Mutating a nanobody against a RelE/ParE family toxin

The target is a bacterial type II toxin-antitoxin system RelE/ParE family toxin, or possibly one domain of it: MDFEIEKKELIELYTTGKSKRLPPGIAYKFVDRIERIKASKTIDDLRNPPSMNFEKMQGHDNTFSIRLNQQYRLIFIVEFADKEMKTGKVYVKEIWDHGKKY

The starting nanobody, numbered sequentially along its chain, is: QVQLVESGGGLVQAGGSLRLSCAASGSDFGPGFNGWYRQAPGKQRELVATISRNGFTNYADSVKGRFTISRDNAKNTVYLQMNSLKPEDTAVYYCRHANLKDSRIYVYWGQGTQVTVSS

This is the structural model for those sequences.
């Protein structure tokens, strides 16, 4: 699926592996998850592996999360292109830790 | 543009070692975020190791303690030292380079090198 990264700090994380506010190891997990999104054909492909804990966020339109590690989650929105809400473009929004947004 | 060429793959017995190289060329090549991926037949491509622009390394749990990623900036080359190889490590290994130029994200992949570990 096509994707876009909106925050400058996340663009830096994706292209350099560095962040001022996130742990150094998070870049590895972030890149892994982005490459999985790129390789996915439908949103349902993100349910595997189950350890990613793919979830739809309640109270938010077309907003989803996947686990980066025990502490952090990747938050993204999907602009669906089909009636069945299976395919579309992914907008990578933020990394979240227990309510703290990055 | 940037071109990535992997080398150093081959056939090795379990417990053996291999060193993969990823040589980069091109006028736009600079410090970036490098990684090694692998893909076994019928499986998804998986991330194995990364090295950040400033040298921080990370590894998949399945290779931690056995594999070491490193980079020689003078040679524009990234390495993967693979020790204590197992049959489960059999895959095509790809190097990856990510960078930012003119506010655009660039991602480059090598063509891959085959690693086969026999029992």
């Amino acid at each position: 699926m096509d994707f876009e990264i909106e925050k400058k700090e996340l663009i830096e994380l994706y292209t350099t592996g560095k962040s001022k506010r996130l742990p150094p190891g998070i870049a590895y997990k972030f890149v892994d998850r982005i490459e999985r999104i790129k390789a996915s054909k439908t949103i349902d492909d993100l349910r595997n592996p189950p350890s990613m804990n793919f979830e739809k966020m309640q109270g938010h339109d077309n907003t989803f999360s996947i686990r980066l590690n025990q502490q952090y989650r990747l938050i993204f929105i999907v602009e669906f292109a089909d009636k069945e809400m299976k395919t579309g473009k992914v907008y990578v929004k933020e990394i979240w830790d227990h309510g703290k947004k990055y | 543009q940037v071109q990535l060429v992997e080398s150093g793959g081959g056939l090795v017995q379990a417990g053996g070692s291999l060193r993969l190289s990823c040589a980069a060329s091109g006028s736009d090549f600079g410090p970036g975020f490098n990684g090694w991926y692998r893909q076994a037949p019928g499986k998804q491509r998986e991330l194995v190791a990364t090295i950040s622009r400033n040298g921080f390394t990370n590894y998949a749990d399945s290779v931690k303690g056995r594999f070491t990623i490193s980079r020689d900036n003078a040679k524009n080359t990234v390495y993967l030292q693979m020790n204590s190889l197992k049959p489960e490590d059999t895959a095509v290994y790809y190097c990856r380079h990510a960078n930012l130029k003119d506010s655009r994200i660039y991602v480059y992949w090598g063509q891959g090198t085959q690693v086969t570990v026999s029992s």

All the structures and binding effects described here are computed predictions, not measurements.

The first trial is R96→S, in the nanobody's CDR3 loop. The arginine hydrogen-bonds to the toxin's Y14 and forms a salt bridge with its E35. The mutation is predicted to diminish binding sharply, and the variant has no reliable docked position. Serine is short and uncharged, so it probably can neither reach these partners nor balance the glutamate's charge.

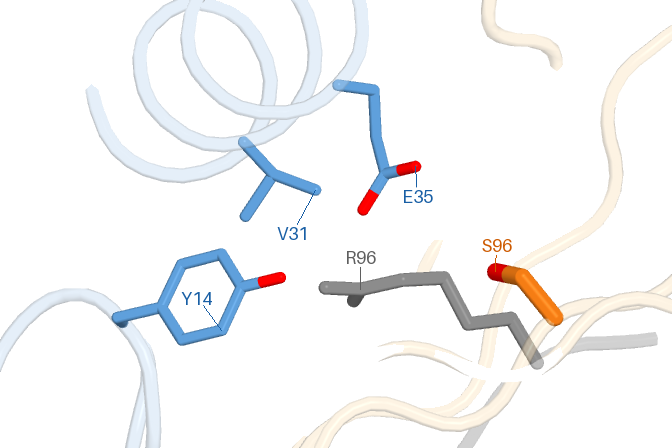
R96→S beside toxin Y14, V31 and E35, with the old side chain in gray, the new one in orange and the toxin's residues in blue. These views use one predicted model apiece and draw its polar contacts as dashes; the description keeps to bonds found in a majority of the models.

Trial 2 combines F33→L/N54→D. F33, in CDR1, makes a backbone-to-backbone hydrogen bond with toxin T15 and rests against T15, T16, G17, A27 and V31. N54, in CDR2, lies against toxin K18. The pair ranks far lower than the starting design, with no dependable pose. This result alone cannot say which mutation is responsible.

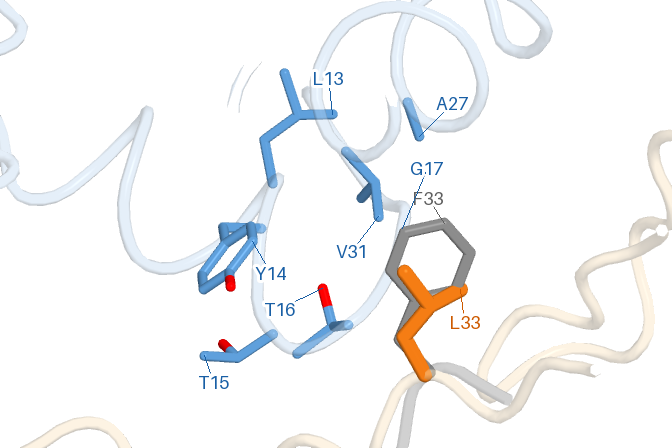
F33→L among toxin residues including T15, T16, G17, A27 and V31.

Trial 3, F33→I/N54→D, puts a different aliphatic side chain in the patch between toxin T15 and V31, and again changes the neighbor of K18. The modelled interaction gets much weaker, and the complex is uncertain. Isoleucine is hydrophobic but lacks phenylalanine's broad, flat ring, which may matter here, though the accompanying mutation clouds the comparison.

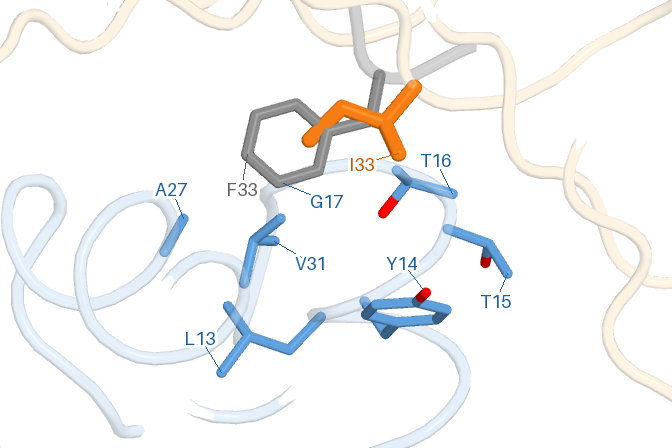
F33→I shown with toxin T15, T16, G17, A27, V31 and their neighbors.

Trial 4 is N58→D in CDR2, where the asparagine leans on toxin Y28. This mutation is predicted to boost binding, and the variant becomes the best design so far. The aspartate keeps the Y28 contact, while the nanobody's F56 picks up a contact with toxin G25. Aspartate has nearly the same shape as asparagine but carries a negative charge. A small settling of the loop may help, although no new charge pairing appears to explain the gain.

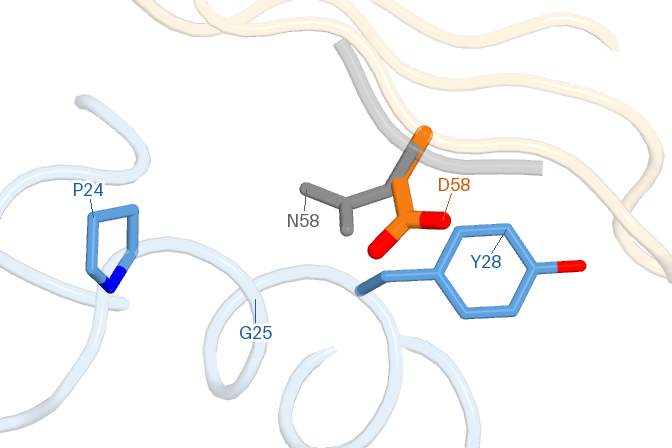
N58→D near toxin P24, G25 and Y28.

With D58 carried forward, trial 5 makes F33→L alone, removing the ring that spans toxin T15 to G17 and reaches A27 and V31. The variant ranks far below the best design so far and cannot be placed on the toxin with confidence. So leucine is enough to cause a large predicted loss without any change at position 54. The likely reason is that it fills less of the space the ring occupies.

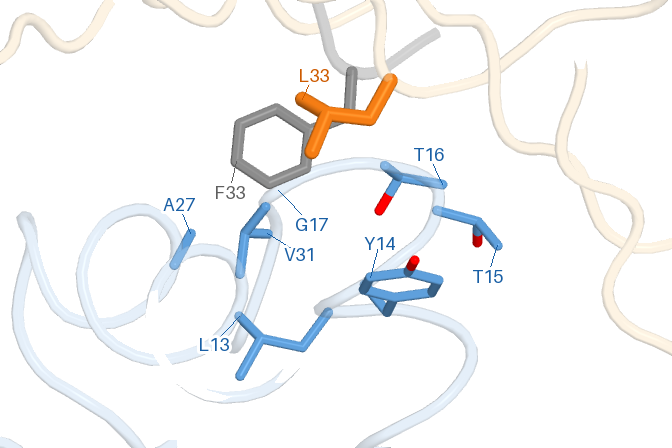
F33→L against the toxin's L13 to G17 stretch, A27 and V31.

Trial 6 makes N54→K, at the CDR2 position that touches toxin K18. Predicted binding diminishes greatly, and no convincing complex emerges. Putting one lysine beside another plausibly creates repulsion, especially with the nanobody's positive R53 next door.

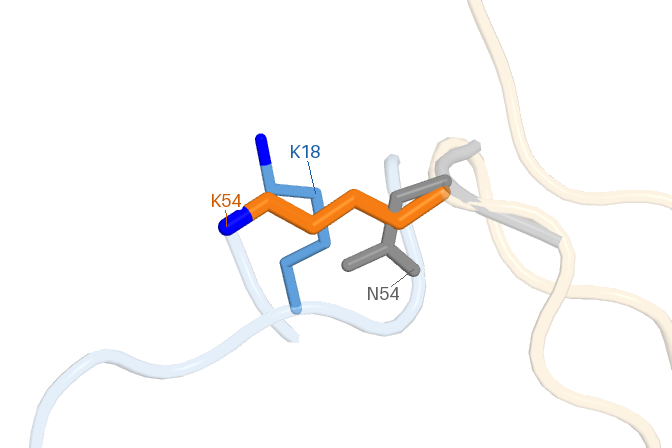
N54→K beside toxin K18, with the variant laid onto the earlier design's pose.

In trial 7, N54→Y offers the same toxin lysine an aromatic ring in place of a small amide. The modelled interaction becomes far weaker, again without a trustworthy pose. Tyrosine is neutral, so charge cannot account for both substitutions. They do share a larger size than asparagine, which suggests limited room at this position.

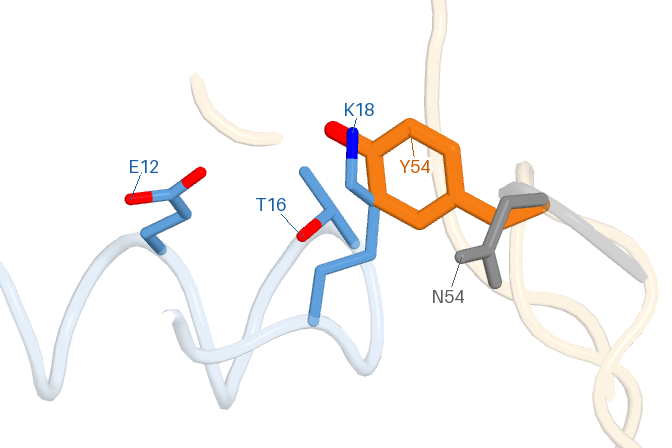
N54→Y near toxin E12, T16 and K18, superimposed on the earlier design's pose.

Trial 8 changes the aspartate resting on toxin Y28 with D58→T. It ranks much lower, and the docking becomes unreliable. Threonine loses the charge, but neutral asparagine supports a complex here, so that is unlikely to be the whole story. Threonine also branches right next to the backbone and may fit the tyrosine less well than the flat end shared by asparagine and aspartate.

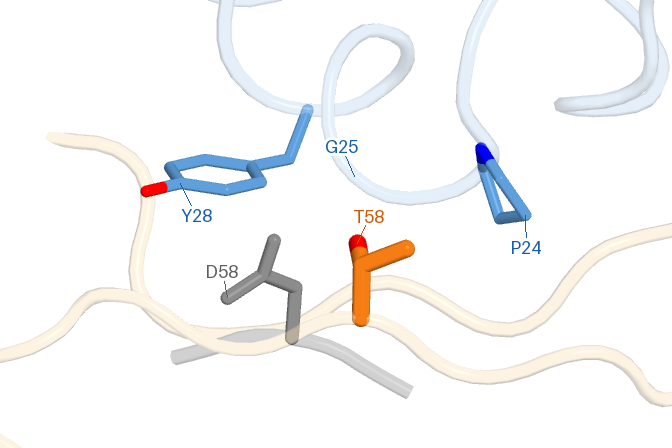
D58→T alongside toxin P24, G25 and Y28.

Trial 9 is N99→Q, at a CDR3 residue that only grazes toxin T15. The modelled interaction gets stronger, so Q99 joins D58 in the best design so far. Glutamine keeps the amide and adds one carbon of reach, yet its contact with T15 remains just as faint. The contacts do not explain the improvement.

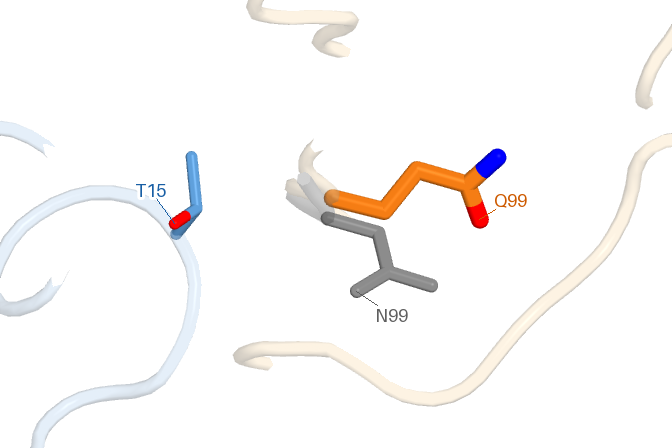
N99→Q next to toxin T15.

Trial 10 replaces two aromatic residues with F33→L/F56→D. F33 covers the patch from toxin T15 to V31, and F56, in CDR2, sits against P24 and G25. Together the mutations are predicted to diminish binding severely. This time there is a pose to inspect. L33 keeps the backbone hydrogen bond and the contacts with T15, T16 and G17, but no longer reaches A27 or V31. D56 has no lasting contact with the toxin. Both positions give up nonpolar packing, and either or both could contribute to the drop.

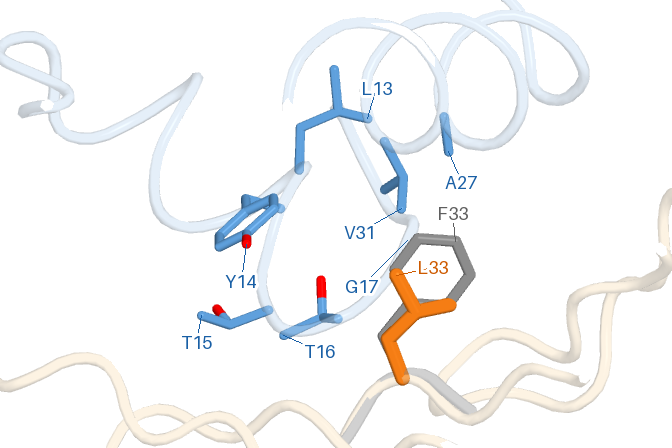
The F33→L mutation with toxin residues including T15, T16, G17, A27 and V31.

Trial 11 revisits F33→L/N54→D, now with D58 and Q99 in place. The original residues still touch the toxin's T15 to V31 patch and K18, respectively. The variant ranks far lower and lacks a well-defined binding position. Whatever an aspartate might offer the toxin's lysine, it does not appear to make up for losing the ring.

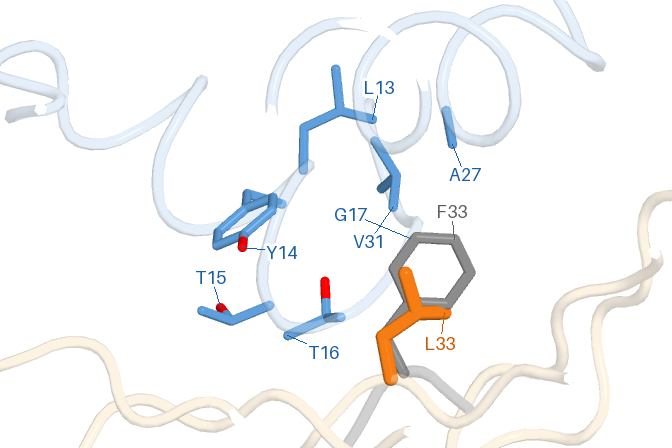
F33→L in view with toxin L13 to G17, A27 and V31.

In trial 12, F33→L is made by itself in the design carrying D58 and Q99, again altering the side chain that contacts toxin T15, T16, G17, A27 and V31. The modelled interaction weakens drastically, leaving the pose in doubt. Adding Q99 does not seem to have made the nanobody any less dependent on phenylalanine.

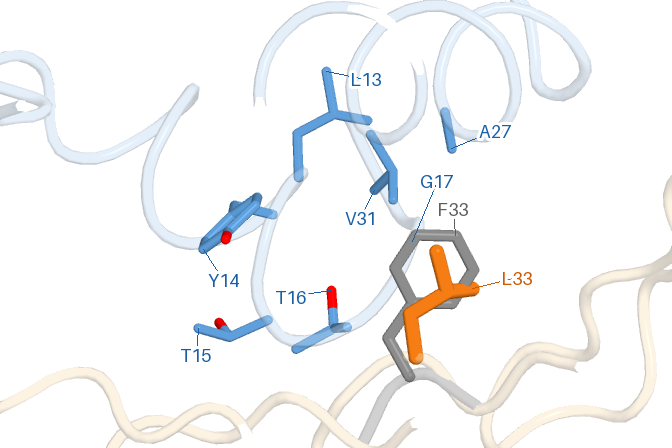
F33→L near toxin T15, T16, G17, A27 and V31, with the variant overlaid on the earlier design's pose.

Trial 13, Q99→Y, swaps the amide that brushes toxin T15 for an aromatic ring. A large fall in binding is predicted, and the nanobody finds no secure placement. Both amides are accommodated here, so the bulky, rigid tyrosine may crowd the interface or disturb CDR3. A residue can matter even when it has little contact with the target.

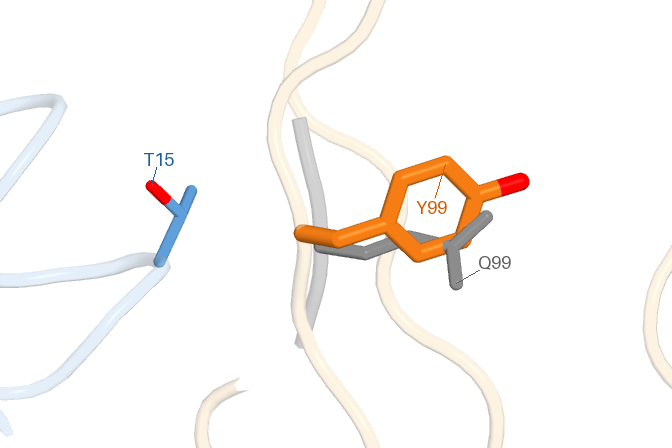
Q99→Y beside toxin T15.

Trial 14 makes G32→D in CDR1, just before F33. The glycine has only glancing contact with toxin T15 and T16. The variant ranks much lower. The aspartate touches those threonines just as lightly, and the nanobody's R53 gains a contact with toxin K18. These changes do not clearly account for the loss. One possibility is that glycine's backbone freedom helps the loop position F33.

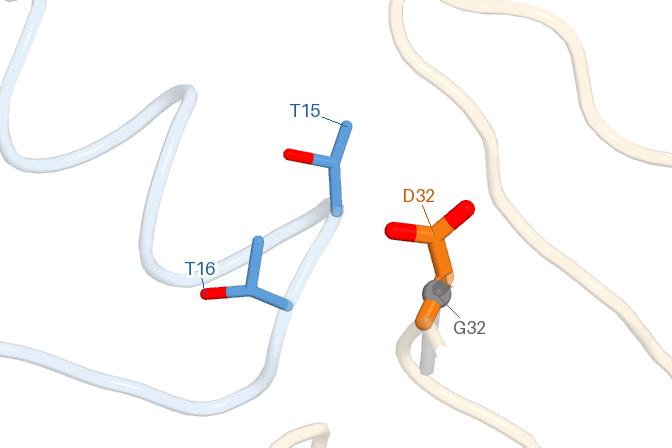
G32→D near toxin T15 and T16.

Trial 15 pairs two CDR2 mutations, N54→D/F56→Y. The asparagine lies against toxin K18, and the phenylalanine against P24 and G25. The combination is predicted to boost binding, and both mutations enter the best design so far. D54 keeps the K18 contact and adds a salt bridge to it, while Y56 stays on P24 but loses G25. Aspartate plausibly suits the lysine by supplying an opposite charge without extra bulk, and tyrosine preserves a ring against the proline. Neither is tested alone, so the gain belongs to the pair. The earlier variants containing D54 all lacked F33, which could have masked any benefit.

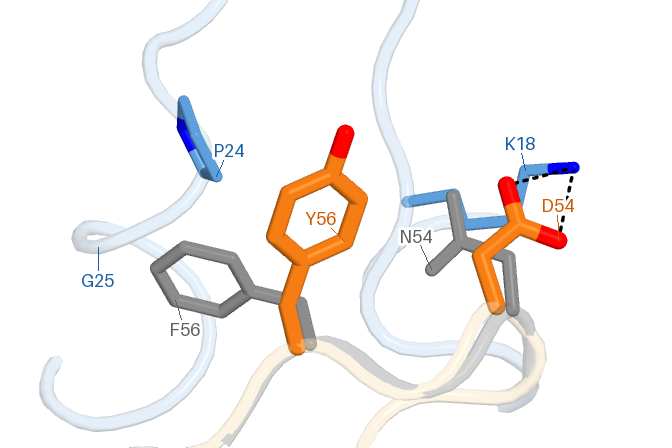
N54→D/F56→Y with toxin K18, P24 and G25.

Trial 16 is S52→K, at a CDR2 serine that sits against toxin G17. The modelled interaction gets much weaker, and no credible pose remains. Glycine has no side chain, so the serine is close to the toxin's backbone. A long lysine probably cannot fit there, and it also brings positive charge toward the loop carrying toxin K18.

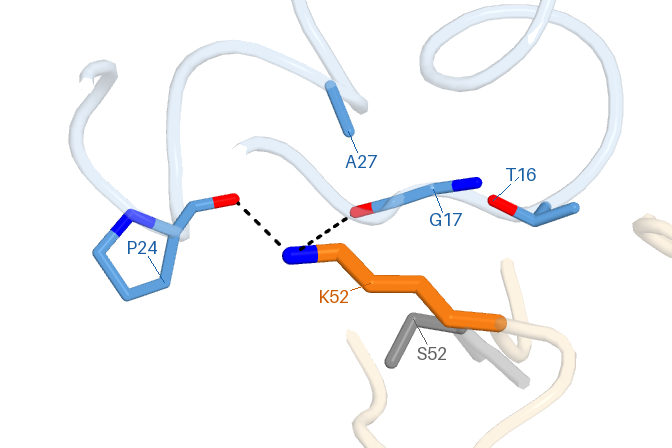
S52→K among toxin T16, G17, P24 and A27.

Trial 17 returns to R96→S in the updated design, where the arginine hydrogen-bonds to toxin Y14 and both presses against E35 and forms a salt bridge with it. The mutation is predicted to diminish binding heavily, with the docked arrangement uncertain. The mutations accumulated elsewhere apparently cannot replace this polar anchor.

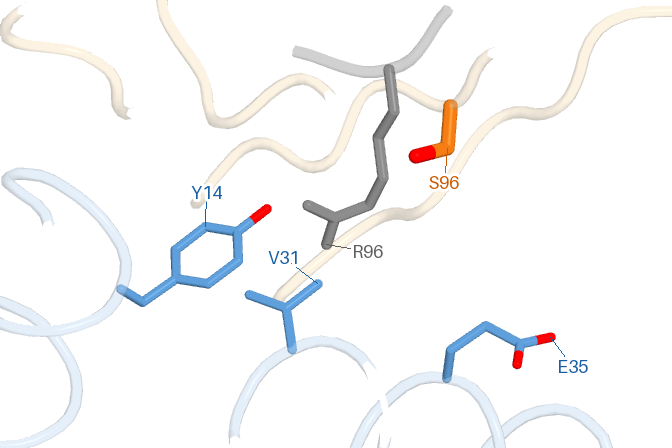
R96→S shown with toxin Y14, V31 and E35.

Trial 18 adds a hydroxyl group with A98→S, where a CDR3 alanine lightly touches toxin Y14 and T15. It ranks lower than the best design so far, though less dramatically than the other losses. The serine does gain a hydrogen bond to the backbone of Y14. That bond may not repay the cost of taking a polar group out of water, so a new hydrogen bond is no guarantee of a better design.

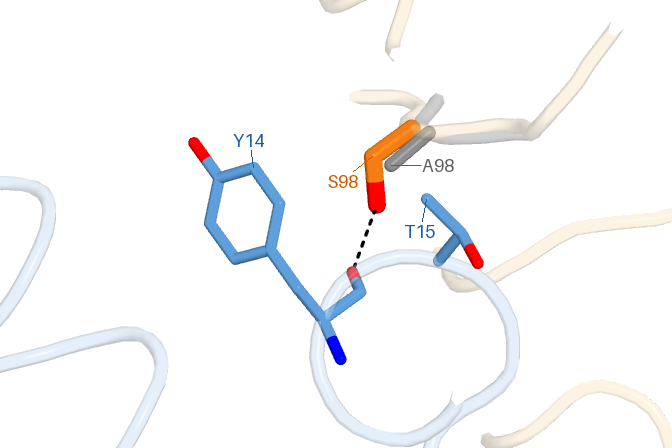
A98→S next to toxin Y14 and T15.

Trial 19 makes F33→L with D54, Y56, D58 and Q99 all present. Beforehand, the phenylalanine still lies across toxin T15, T16, G17, A27 and V31. The modelled interaction becomes far weaker and the pose unreliable. Even with the revised CDR2, leucine seems too small a substitute for the ring.

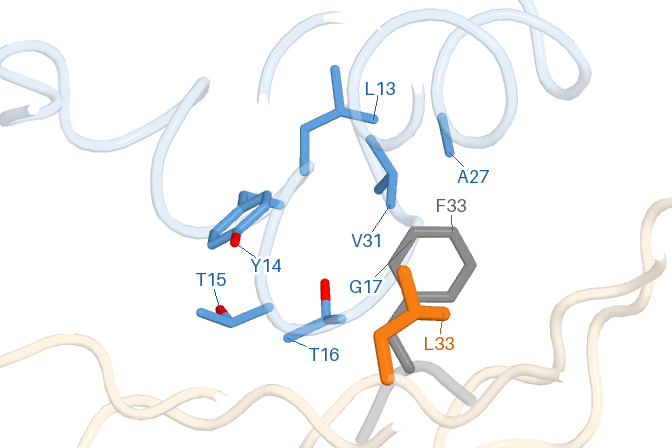
F33→L surrounded by toxin L13 to G17, A27 and V31.

The best design overall is the one from trial 15, carrying N54→D/F56→Y/N58→D/N99→Q. It ranks far higher than the starting nanobody, and its interface is predicted with confidence.

Its sequence is: QVQLVESGGGLVQAGGSLRLSCAASGSDFGPGFNGWYRQAPGKQRELVATISRDGYTDYADSVKGRFTISRDNAKNTVYLQMNSLKPEDTAVYYCRHAQLKDSRIYVYWGQGTQVTVSS

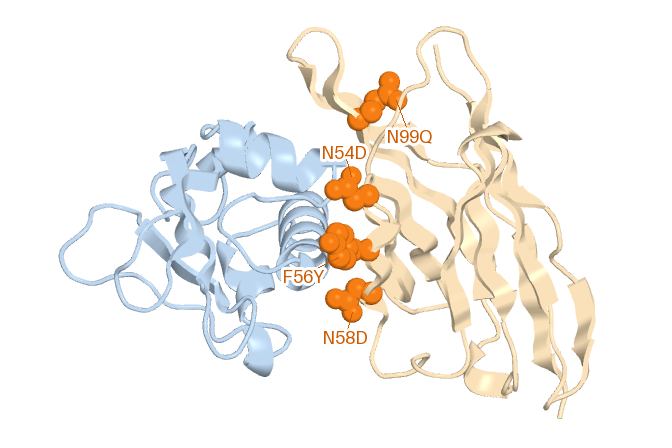
The whole final complex, with the toxin in pale blue, the nanobody in pale orange and the side chains that differ from the start as orange spheres.

For this toxin, the predictions favor keeping two anchors in the nanobody. One is phenylalanine at position 33, which connects the toxin's T15 to G17 stretch with the helical residues A27 and V31. The other is arginine at position 96, whose length and charge suit toxin Y14 and E35.

In CDR2, they favor a small residue at 52 against toxin G17, aspartate at 54 facing K18 together with tyrosine at 56 on P24, and aspartate at 58 against Y28. At the positions with only light contact, they favor glycine at 32, alanine at 98 and glutamine at 99.

Other parts of the modelled interface are never mutated, so their preferences remain untested. The nanobody's hydrophobic L100, I105 and V107 cover the toxin surface formed by I11, Y14 and T15, and R53 makes a backbone hydrogen bond with toxin T16. In the framework, the backbones of L47 and A60 hydrogen-bond to toxin Y28, L47 also touches D32, and Y37 rests against E35.

The predictions argue against shrinking either anchor, adding length or bulk at 52 or 54, or placing an aromatic ring at 99. They also disfavor aspartate at 32, threonine at 58 and serine at 98. What they reward are conservative changes that keep each side chain close to its original shape while adjusting its charge, polarity or reach.